# Editing a minibinder against the thioesterase YigI

The binder covers a largely helical surface of the medium/long-chain acyl-CoA thioesterase YigI from Desulfosarcina, where a helix near the N-terminus lies beside a stretch from the middle of the chain. The surface mixes hydrophobic and charged side chains. All structures and binding effects described here are computed predictions, and none has been measured.

Target sequence: MMDAEKRAARGFYTLLRELYADRLPFNRVLGISVTSVDADGATMAFSMREDLIGNVFHRILHGGVISAVLDAVGGLTASASLVERAAGLPEEKVRQMFARVGTIDLRVDYLRPGRGDGFTAGGRIMRSGRKVAVVRMEMHNTADLLVAVGTGTYMVG

Starting binder, 68 residues: SENMTPEEKQALLRFLLVKALFFGDYEPFLKEVARQGGGFSPADAEKVLALPEEERAKASQKIYRAAQ

The predicted pose of the binder on its target:
Amino acid sequence: MMDAEKRAARGFYTLLRELYADRLPFNRVLGISVTSVDADGATMAFSMREDLIGNVFHRILHGGVISAVLDAVGGLTASASLVERAAGLPEEKVRQMFARVGTIDLRVDYLRPGRGDGFTAGGRIMRSGRKVAVVRMEMHNTADLLVAVGTGTYMVG
Amino acid sequence: SENMTPEEKQALLRFLLVKALFFGDYEPFLKEVARQGGGFSPADAEKVLALPEEERAKASQKIYRAAQ
């Protein structure tokens, strides 16, 4: 017998990947892709581009780009934490639940210049409450150098 | 696939409906209802696709409930 709960969860994770990579316009502007998403967290990747440079003298990511990508992976992580709740809901309620996810607060510490051809961002749940999820995020370049860390608070209820 | 259990067919329809409600992409849902049979035709799908967005959403949810 197929585990219907696991099948539903895979479907919702697929939906979330499409939403965050393809359907959110600003995430398309950033050029992010979703490399993983599950109940424990998410990861994203993107490449350096001229449009993302914040310091033209040193070819370094704009600090706002770092913040935006950390917020994106934070929102995806918070949304993924809701997947188990979605299994028993009517379909319009599922849409409404994911549509309500929004950033309440974002703190970013910029630890090193964002140098490199590519970057990865990861998020993991720190606390998952009825109304609010707290997510820790990190960004590395492809040489595994830690560029930034963040903590985000997301409305989920 | 044509070898899907009733539970798998229901799960596929549910996923396609939720995706339609999220993104406005109703055609995959409606085509799958028609493919699964039960009296809903491709012509019925065309009629639903021609509706304004709000009516399309309501009709699609009714179609899903009827397919259960």

The binder meets the target mainly through its first helix, from Glu8 to Phe23, with Tyr64 reaching in from helix 4. Each step edits the running best and is compared with it.

1. Ala50Lys leaves predicted affinity about the same. Neither side chain makes steady contact with the target from this position in helix 3. Binder Leu21 gains a contact with target Arg95, but the starting design remains the running best.

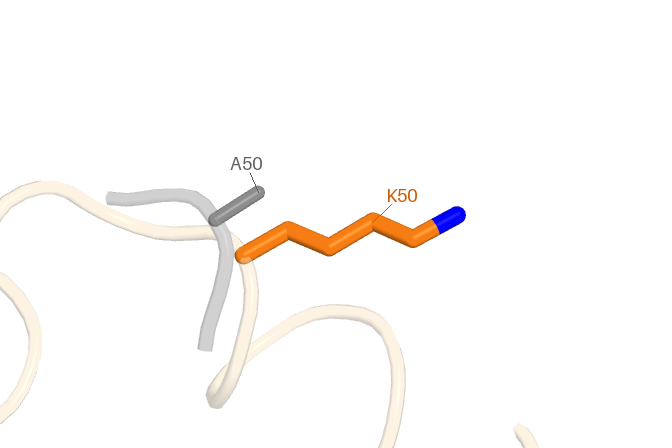
Ala50Lys, with the old side chain in gray and the new one in orange; target residues, blue in close-ups, are too distant to be drawn. Only one of the repeated predictions is pictured each time, with dashes for its possible hydrogen bonds; the description keeps to bonds found in a majority of the models.

2. Phe15Ser gives much lower predicted affinity and is dropped. The phenylalanine in helix 1 lies over target Gly11, whereas the serine variant cannot be placed reliably on the target. Glycine leaves room on a helix surface, and a small polar serine is probably a poor cover for it.

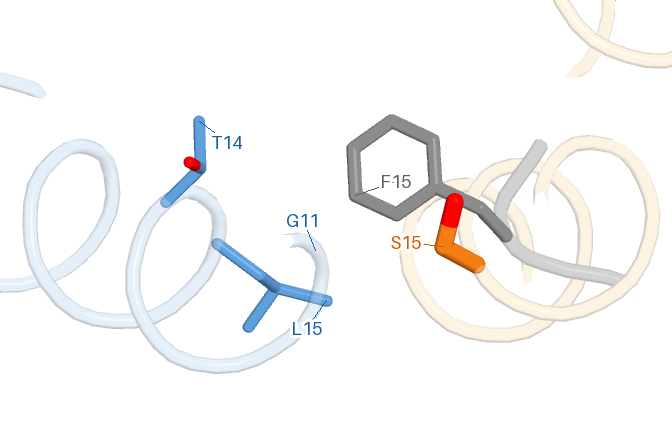
Phe15Ser beside target Gly11, Thr14 and Leu15.

3. With Tyr64Leu, predicted affinity is higher, and the variant becomes the running best. Both side chains rest against target Glu91. Elsewhere, binder Arg14 adds a hydrogen bond to the backbone of target Ala87, and binder Leu21 reaches target Arg95. The smaller residue in helix 4 may let helix 1 settle more snugly.

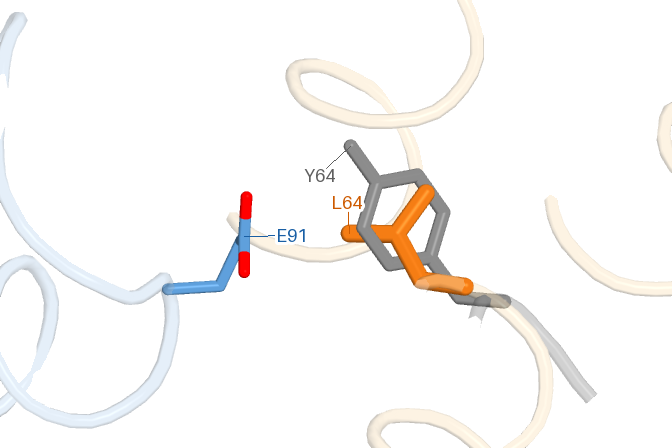
Tyr64Leu beside target Glu91.

4. Arg14Gln/Phe23His/Leu64Ile lowers predicted affinity sharply and is discarded. In the running best, binder Arg14 hydrogen-bonds to the backbone of target Ala86, Ala87 and Leu89 and forms a salt bridge with Glu91. Binder Phe23 touches target Glu18, Leu19 and Arg23, and binder Leu64 touches target Glu91. The variant has no dependable bound model, and the loss cannot be assigned to one edit.

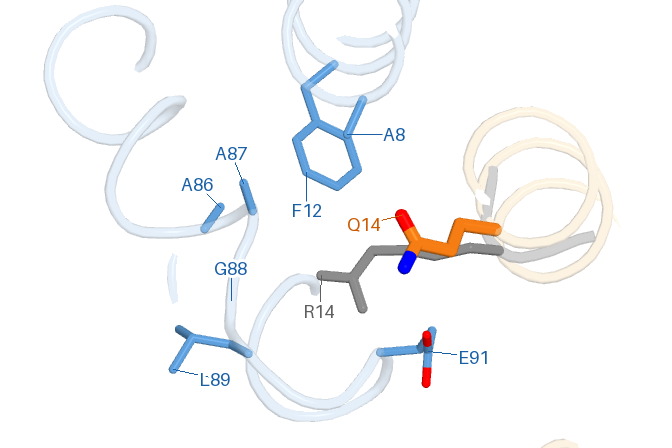
Arg14Gln, overlaid on the earlier design's pose, near target Phe12, Ala86, Ala87, Leu89 and Glu91.

5. Phe22Met makes predicted affinity much higher and is carried forward. The ring in helix 1 sits among target Leu15, Leu19, Arg95 and Phe98, and methionine keeps all of these neighbours except Leu19. A slimmer, flexible hydrophobic chain probably fits this pocket more comfortably, although the contacts alone do not explain the size of the gain.

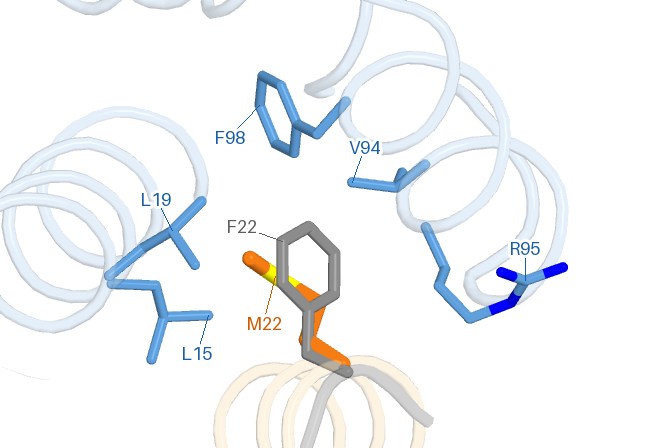
Phe22Met among target Leu15, Leu19, Val94, Arg95 and Phe98.

6. After Glu7Gln/Lys19Asn/Phe23His, predicted affinity is far lower, so the running best stands. Of these helix 1 residues, Glu7 has no steady partner, Lys19 touches target Leu15 and pairs with Glu18, and Phe23 lies against target Glu18, Leu19 and Arg23. The variant's placement is uncertain. Giving up a salt bridge or making the ring more polar could be responsible, but the effects are not separated.

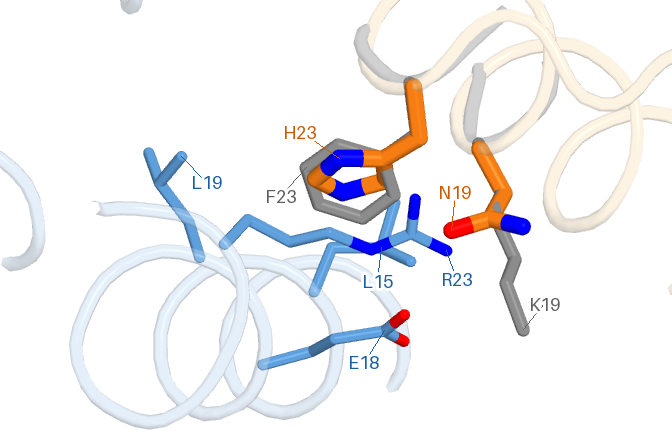
Phe23His and Lys19Asn, overlaid on the earlier design's pose, with target Leu15, Glu18, Leu19 and Arg23.

7. Leu17Arg lowers predicted affinity and is not kept. The leucine in helix 1 touches target Glu91, and arginine adds a salt bridge to that contact. However, binder Arg14 loses its own bridge to this glutamate, binder Leu64 loses contact with it, and binder Lys19 comes near the like charge of target Arg23. The new arginine appears to compete for a partner that is already engaged.

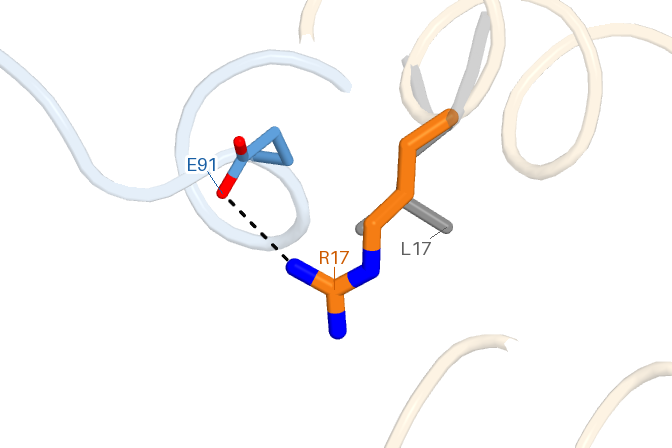
Leu17Arg beside target Glu91.

8. Lys19Arg has little effect on predicted affinity, and the running best keeps lysine. Either residue touches target Leu15 and forms a salt bridge with Glu18. Arginine also approaches the positive charge of target Arg23, while binder Val18 gains contact with target Val94. The two basic side chains seem to do much the same job.

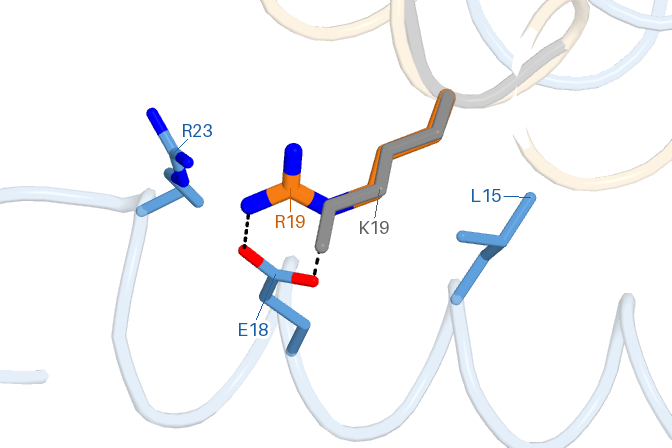
Lys19Arg with target Leu15, Glu18 and Arg23.

9. Phe23Tyr results in much lower predicted affinity and is set aside. Tyrosine still meets target Leu19 and Arg23 and adds hydrogen bonds to the backbone of target Leu15 and Leu19, but it loses the contact with Glu18. Accommodating the hydroxyl and stripping it of water may cost more than those bonds return.

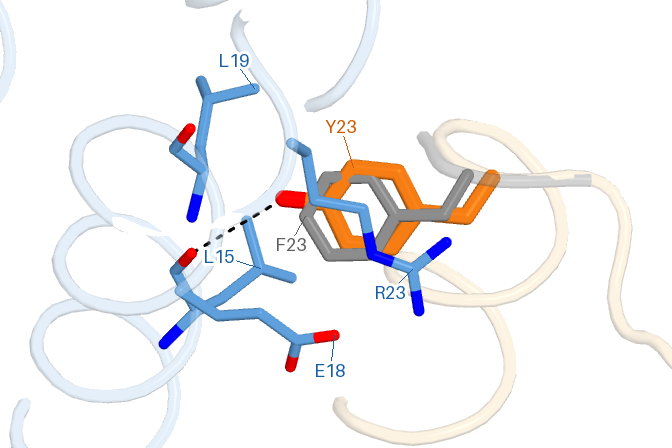
Phe23Tyr with target Leu15, Glu18, Leu19 and Arg23.

10. With Leu21Gly, predicted affinity is far lower, and leucine stays. Its side chain spans target Glu91, Glu92 and Arg95, and without it no reliable complex emerges. Leucine probably covers the nonpolar stems of these charged residues. Glycine offers no such cover and may also loosen helix 1.

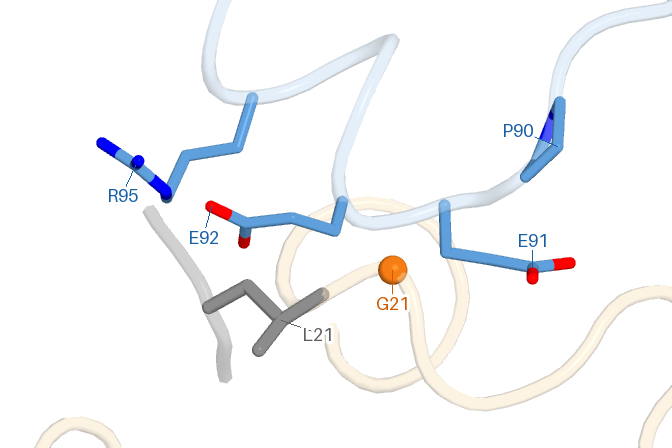
Leu21Gly, overlaid on the earlier design's pose, near target Pro90, Glu91, Glu92 and Arg95.

11. Pro52Ser leaves predicted affinity essentially unchanged and is not adopted. This binder loop position has no lasting contact with the target before or after the edit. Binder Asp25 comes near the like charge of target Glu18, with no evident penalty.

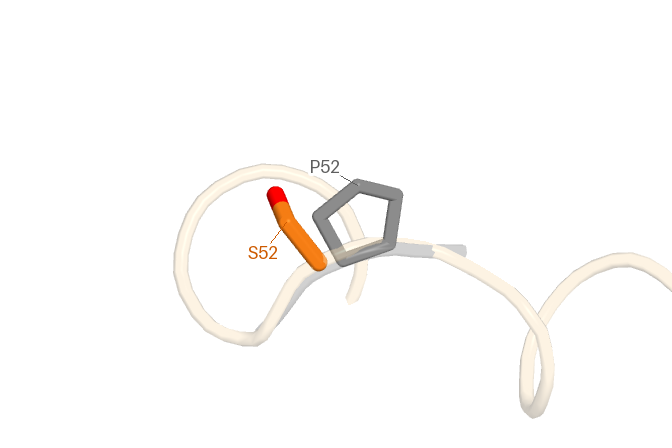
Pro52Ser, with no target residue near enough to be drawn.

12. Val18Phe sends predicted affinity much lower, so valine is retained. From helix 1, valine contacts target Phe12, Leu15 and Glu91, and phenylalanine extends this to Val94. Yet binder Arg14 loses its hydrogen bonds to target Ala86 and Ala87, and binder Met22 parts from target Phe98. The bulky ring seems to wedge its neighbours away from the surface.

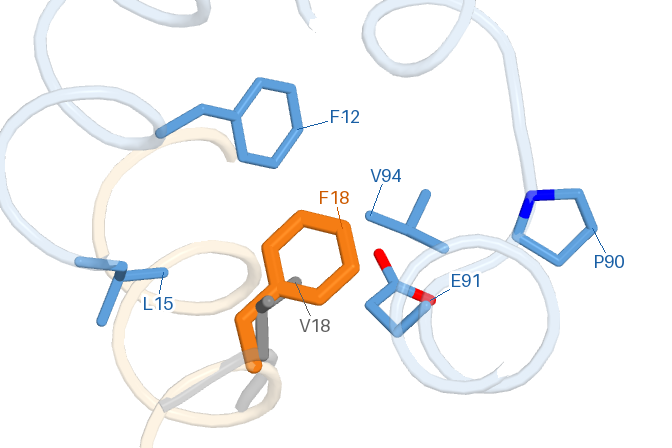
Val18Phe among target Phe12, Leu15, Pro90, Glu91 and Val94.

13. For Gln61Phe, predicted affinity is much lower, and the edit is dropped. The glutamine in helix 4 only grazes target Glu92. Phenylalanine presses against target Glu91 and Glu92, while binder Leu21 loses its contact with the latter. A large nonpolar ring may crowd this acidic patch and shield it from water.

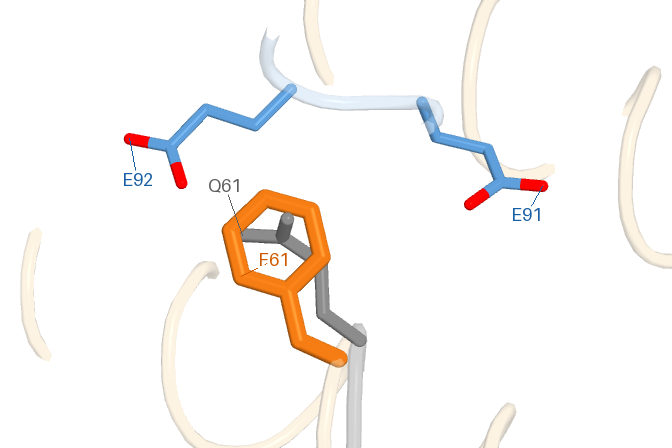
Gln61Phe beside target Glu91 and Glu92.

14. Arg14Ser keeps predicted affinity roughly level, and the running best retains arginine. Serine gives up the hydrogen bonds to the backbone of target Ala86, Ala87 and Leu89. It still touches target Glu91, with a hydrogen bond in place of the salt bridge. The arginine's polar network therefore seems less important than it looks, though a new contact between binder Val18 and target Val94 may compensate.

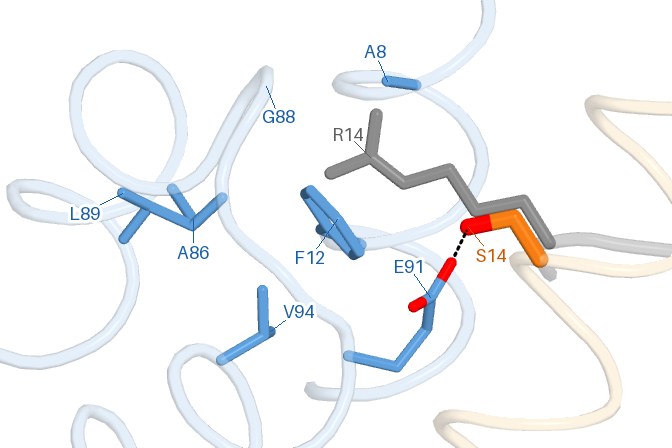
Arg14Ser near target Phe12, Ala86, Leu89, Glu91 and Val94.

15. Leu17Arg/Val18Asn/Phe23Trp yields far lower predicted affinity and is discarded. Beforehand, binder Leu17 touches target Glu91, binder Val18 meets target Phe12, Leu15 and Glu91, and binder Phe23 meets target Glu18, Leu19 and Arg23. Afterwards, the binder cannot be positioned with confidence. Leu17Arg is unfavorable alone in step 7, and a polar residue at 18 or a larger ring at 23 may add to the damage.

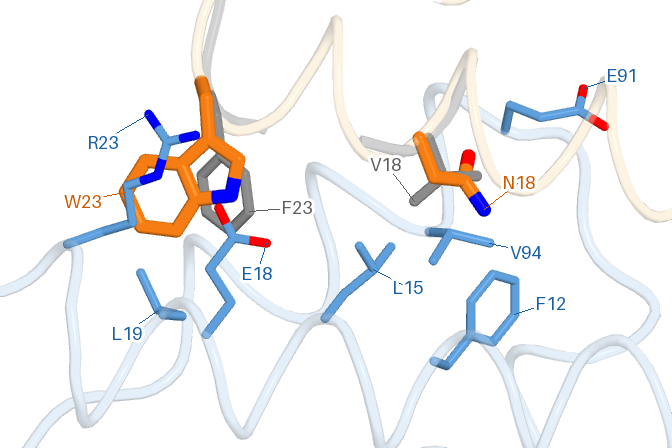
Val18Asn and Phe23Trp, overlaid on the earlier design's pose, with target Phe12, Leu15, Leu19, Arg23 and Glu91.

16. Phe15Met/Val18Ile/Lys19Arg gives higher predicted affinity and becomes the running best. Binder Met15 still covers target Gly11 and trades Thr14 and Leu15 for Phe12. Binder Ile18 keeps target Phe12 and Glu91 and trades Leu15 for Val94. Binder Arg19 keeps the bridge to target Glu18, leaves Leu15 and nears Arg23. Elsewhere, binder Phe23 gains target Leu15, binder Asp25 nears target Glu18, and binder Ala11 loses target Arg7. Since Lys19Arg alone is neutral in step 8, hydrophobic repacking is the likelier source of the gain, but no single edit can be credited.

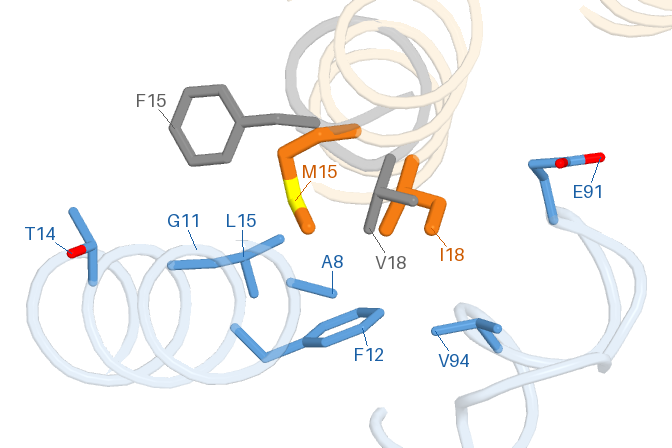
Val18Ile and Phe15Met with target Gly11, Phe12, Leu15, Glu91 and Val94.

17. Met22Trp makes predicted affinity much lower, and methionine stays. Tryptophan keeps the contacts with target Leu15, Arg95 and Phe98 and adds Leu16 and Leu19, but binder Leu64 loses target Glu91. Together with step 5, this suggests that a large, rigid ring overfills the pocket even as it touches more of it.

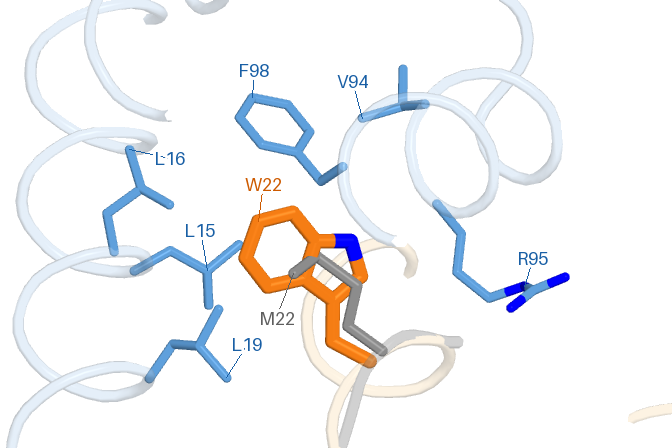
Met22Trp among target Leu15, Leu16, Leu19, Val94, Arg95 and Phe98.

18. With Met15Trp/Phe23Tyr/Gln61Arg, predicted affinity is far lower, and the edits are not kept. In the running best, binder Met15 covers target Gly11 and Phe12, binder Phe23 meets target Leu15, Glu18, Leu19 and Arg23, and binder Gln61 brushes target Glu92. The variant gives no trustworthy bound arrangement. Phe23Tyr could be enough to explain this, given step 9, and the roles of the other edits remain unknown.

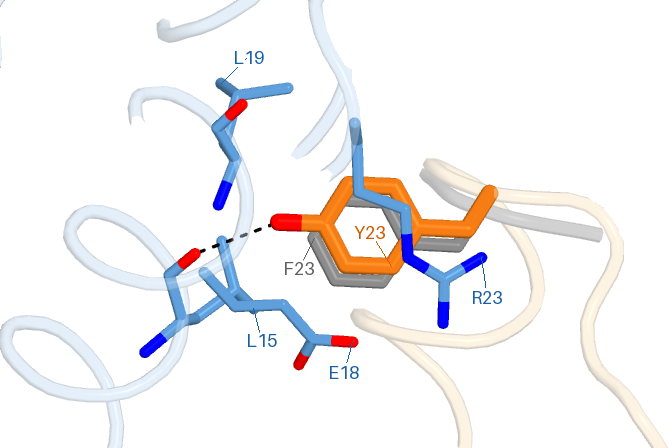
Phe23Tyr near target Leu15, Glu18, Leu19 and Arg23.

The best design overall comes from step 16 and carries Phe15Met/Val18Ile/Lys19Arg/Phe22Met/Tyr64Leu. Its predicted affinity is much higher than that of the starting binder, and its interface is modelled with confidence.

Final binder sequence: SENMTPEEKQALLRMLLIRALMFGDYEPFLKEVARQGGGFSPADAEKVLALPEEERAKASQKILRAAQ

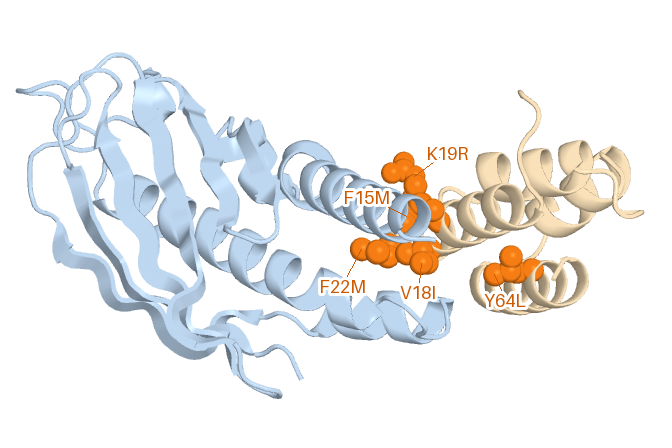
The whole final complex, with the target in pale blue, the binder in pale orange and the side chains that differ from the start as orange spheres.

Against this target, the predictions favor a helix with a closely fitted hydrophobic face at binder positions 15, 18, 21, 22 and 23. Position 15 suits methionine or phenylalanine over target Gly11, and position 18 suits valine or isoleucine beside target Phe12. Leucine at 21 covers target Glu91, Glu92 and Arg95, flexible methionine at 22 fits between target Leu15 and Phe98, and phenylalanine at 23 lies against target Leu19. Around this face, the predictions favor leucines at 17 and 64 next to target Glu91, and accept either lysine or arginine at 19 opposite target Glu18. Position 14 tolerates serine, and the edits at the distant positions 50 and 52 make little difference.

The changes to avoid, on these predictions, are serine at 15, glycine at 21, a hydroxyl on the ring at 23, aromatic bulk at 18, 22 or 61, and a competing arginine at 17. An added contact or hydrogen bond often comes with lower predicted affinity here when it displaces contacts the binder already makes.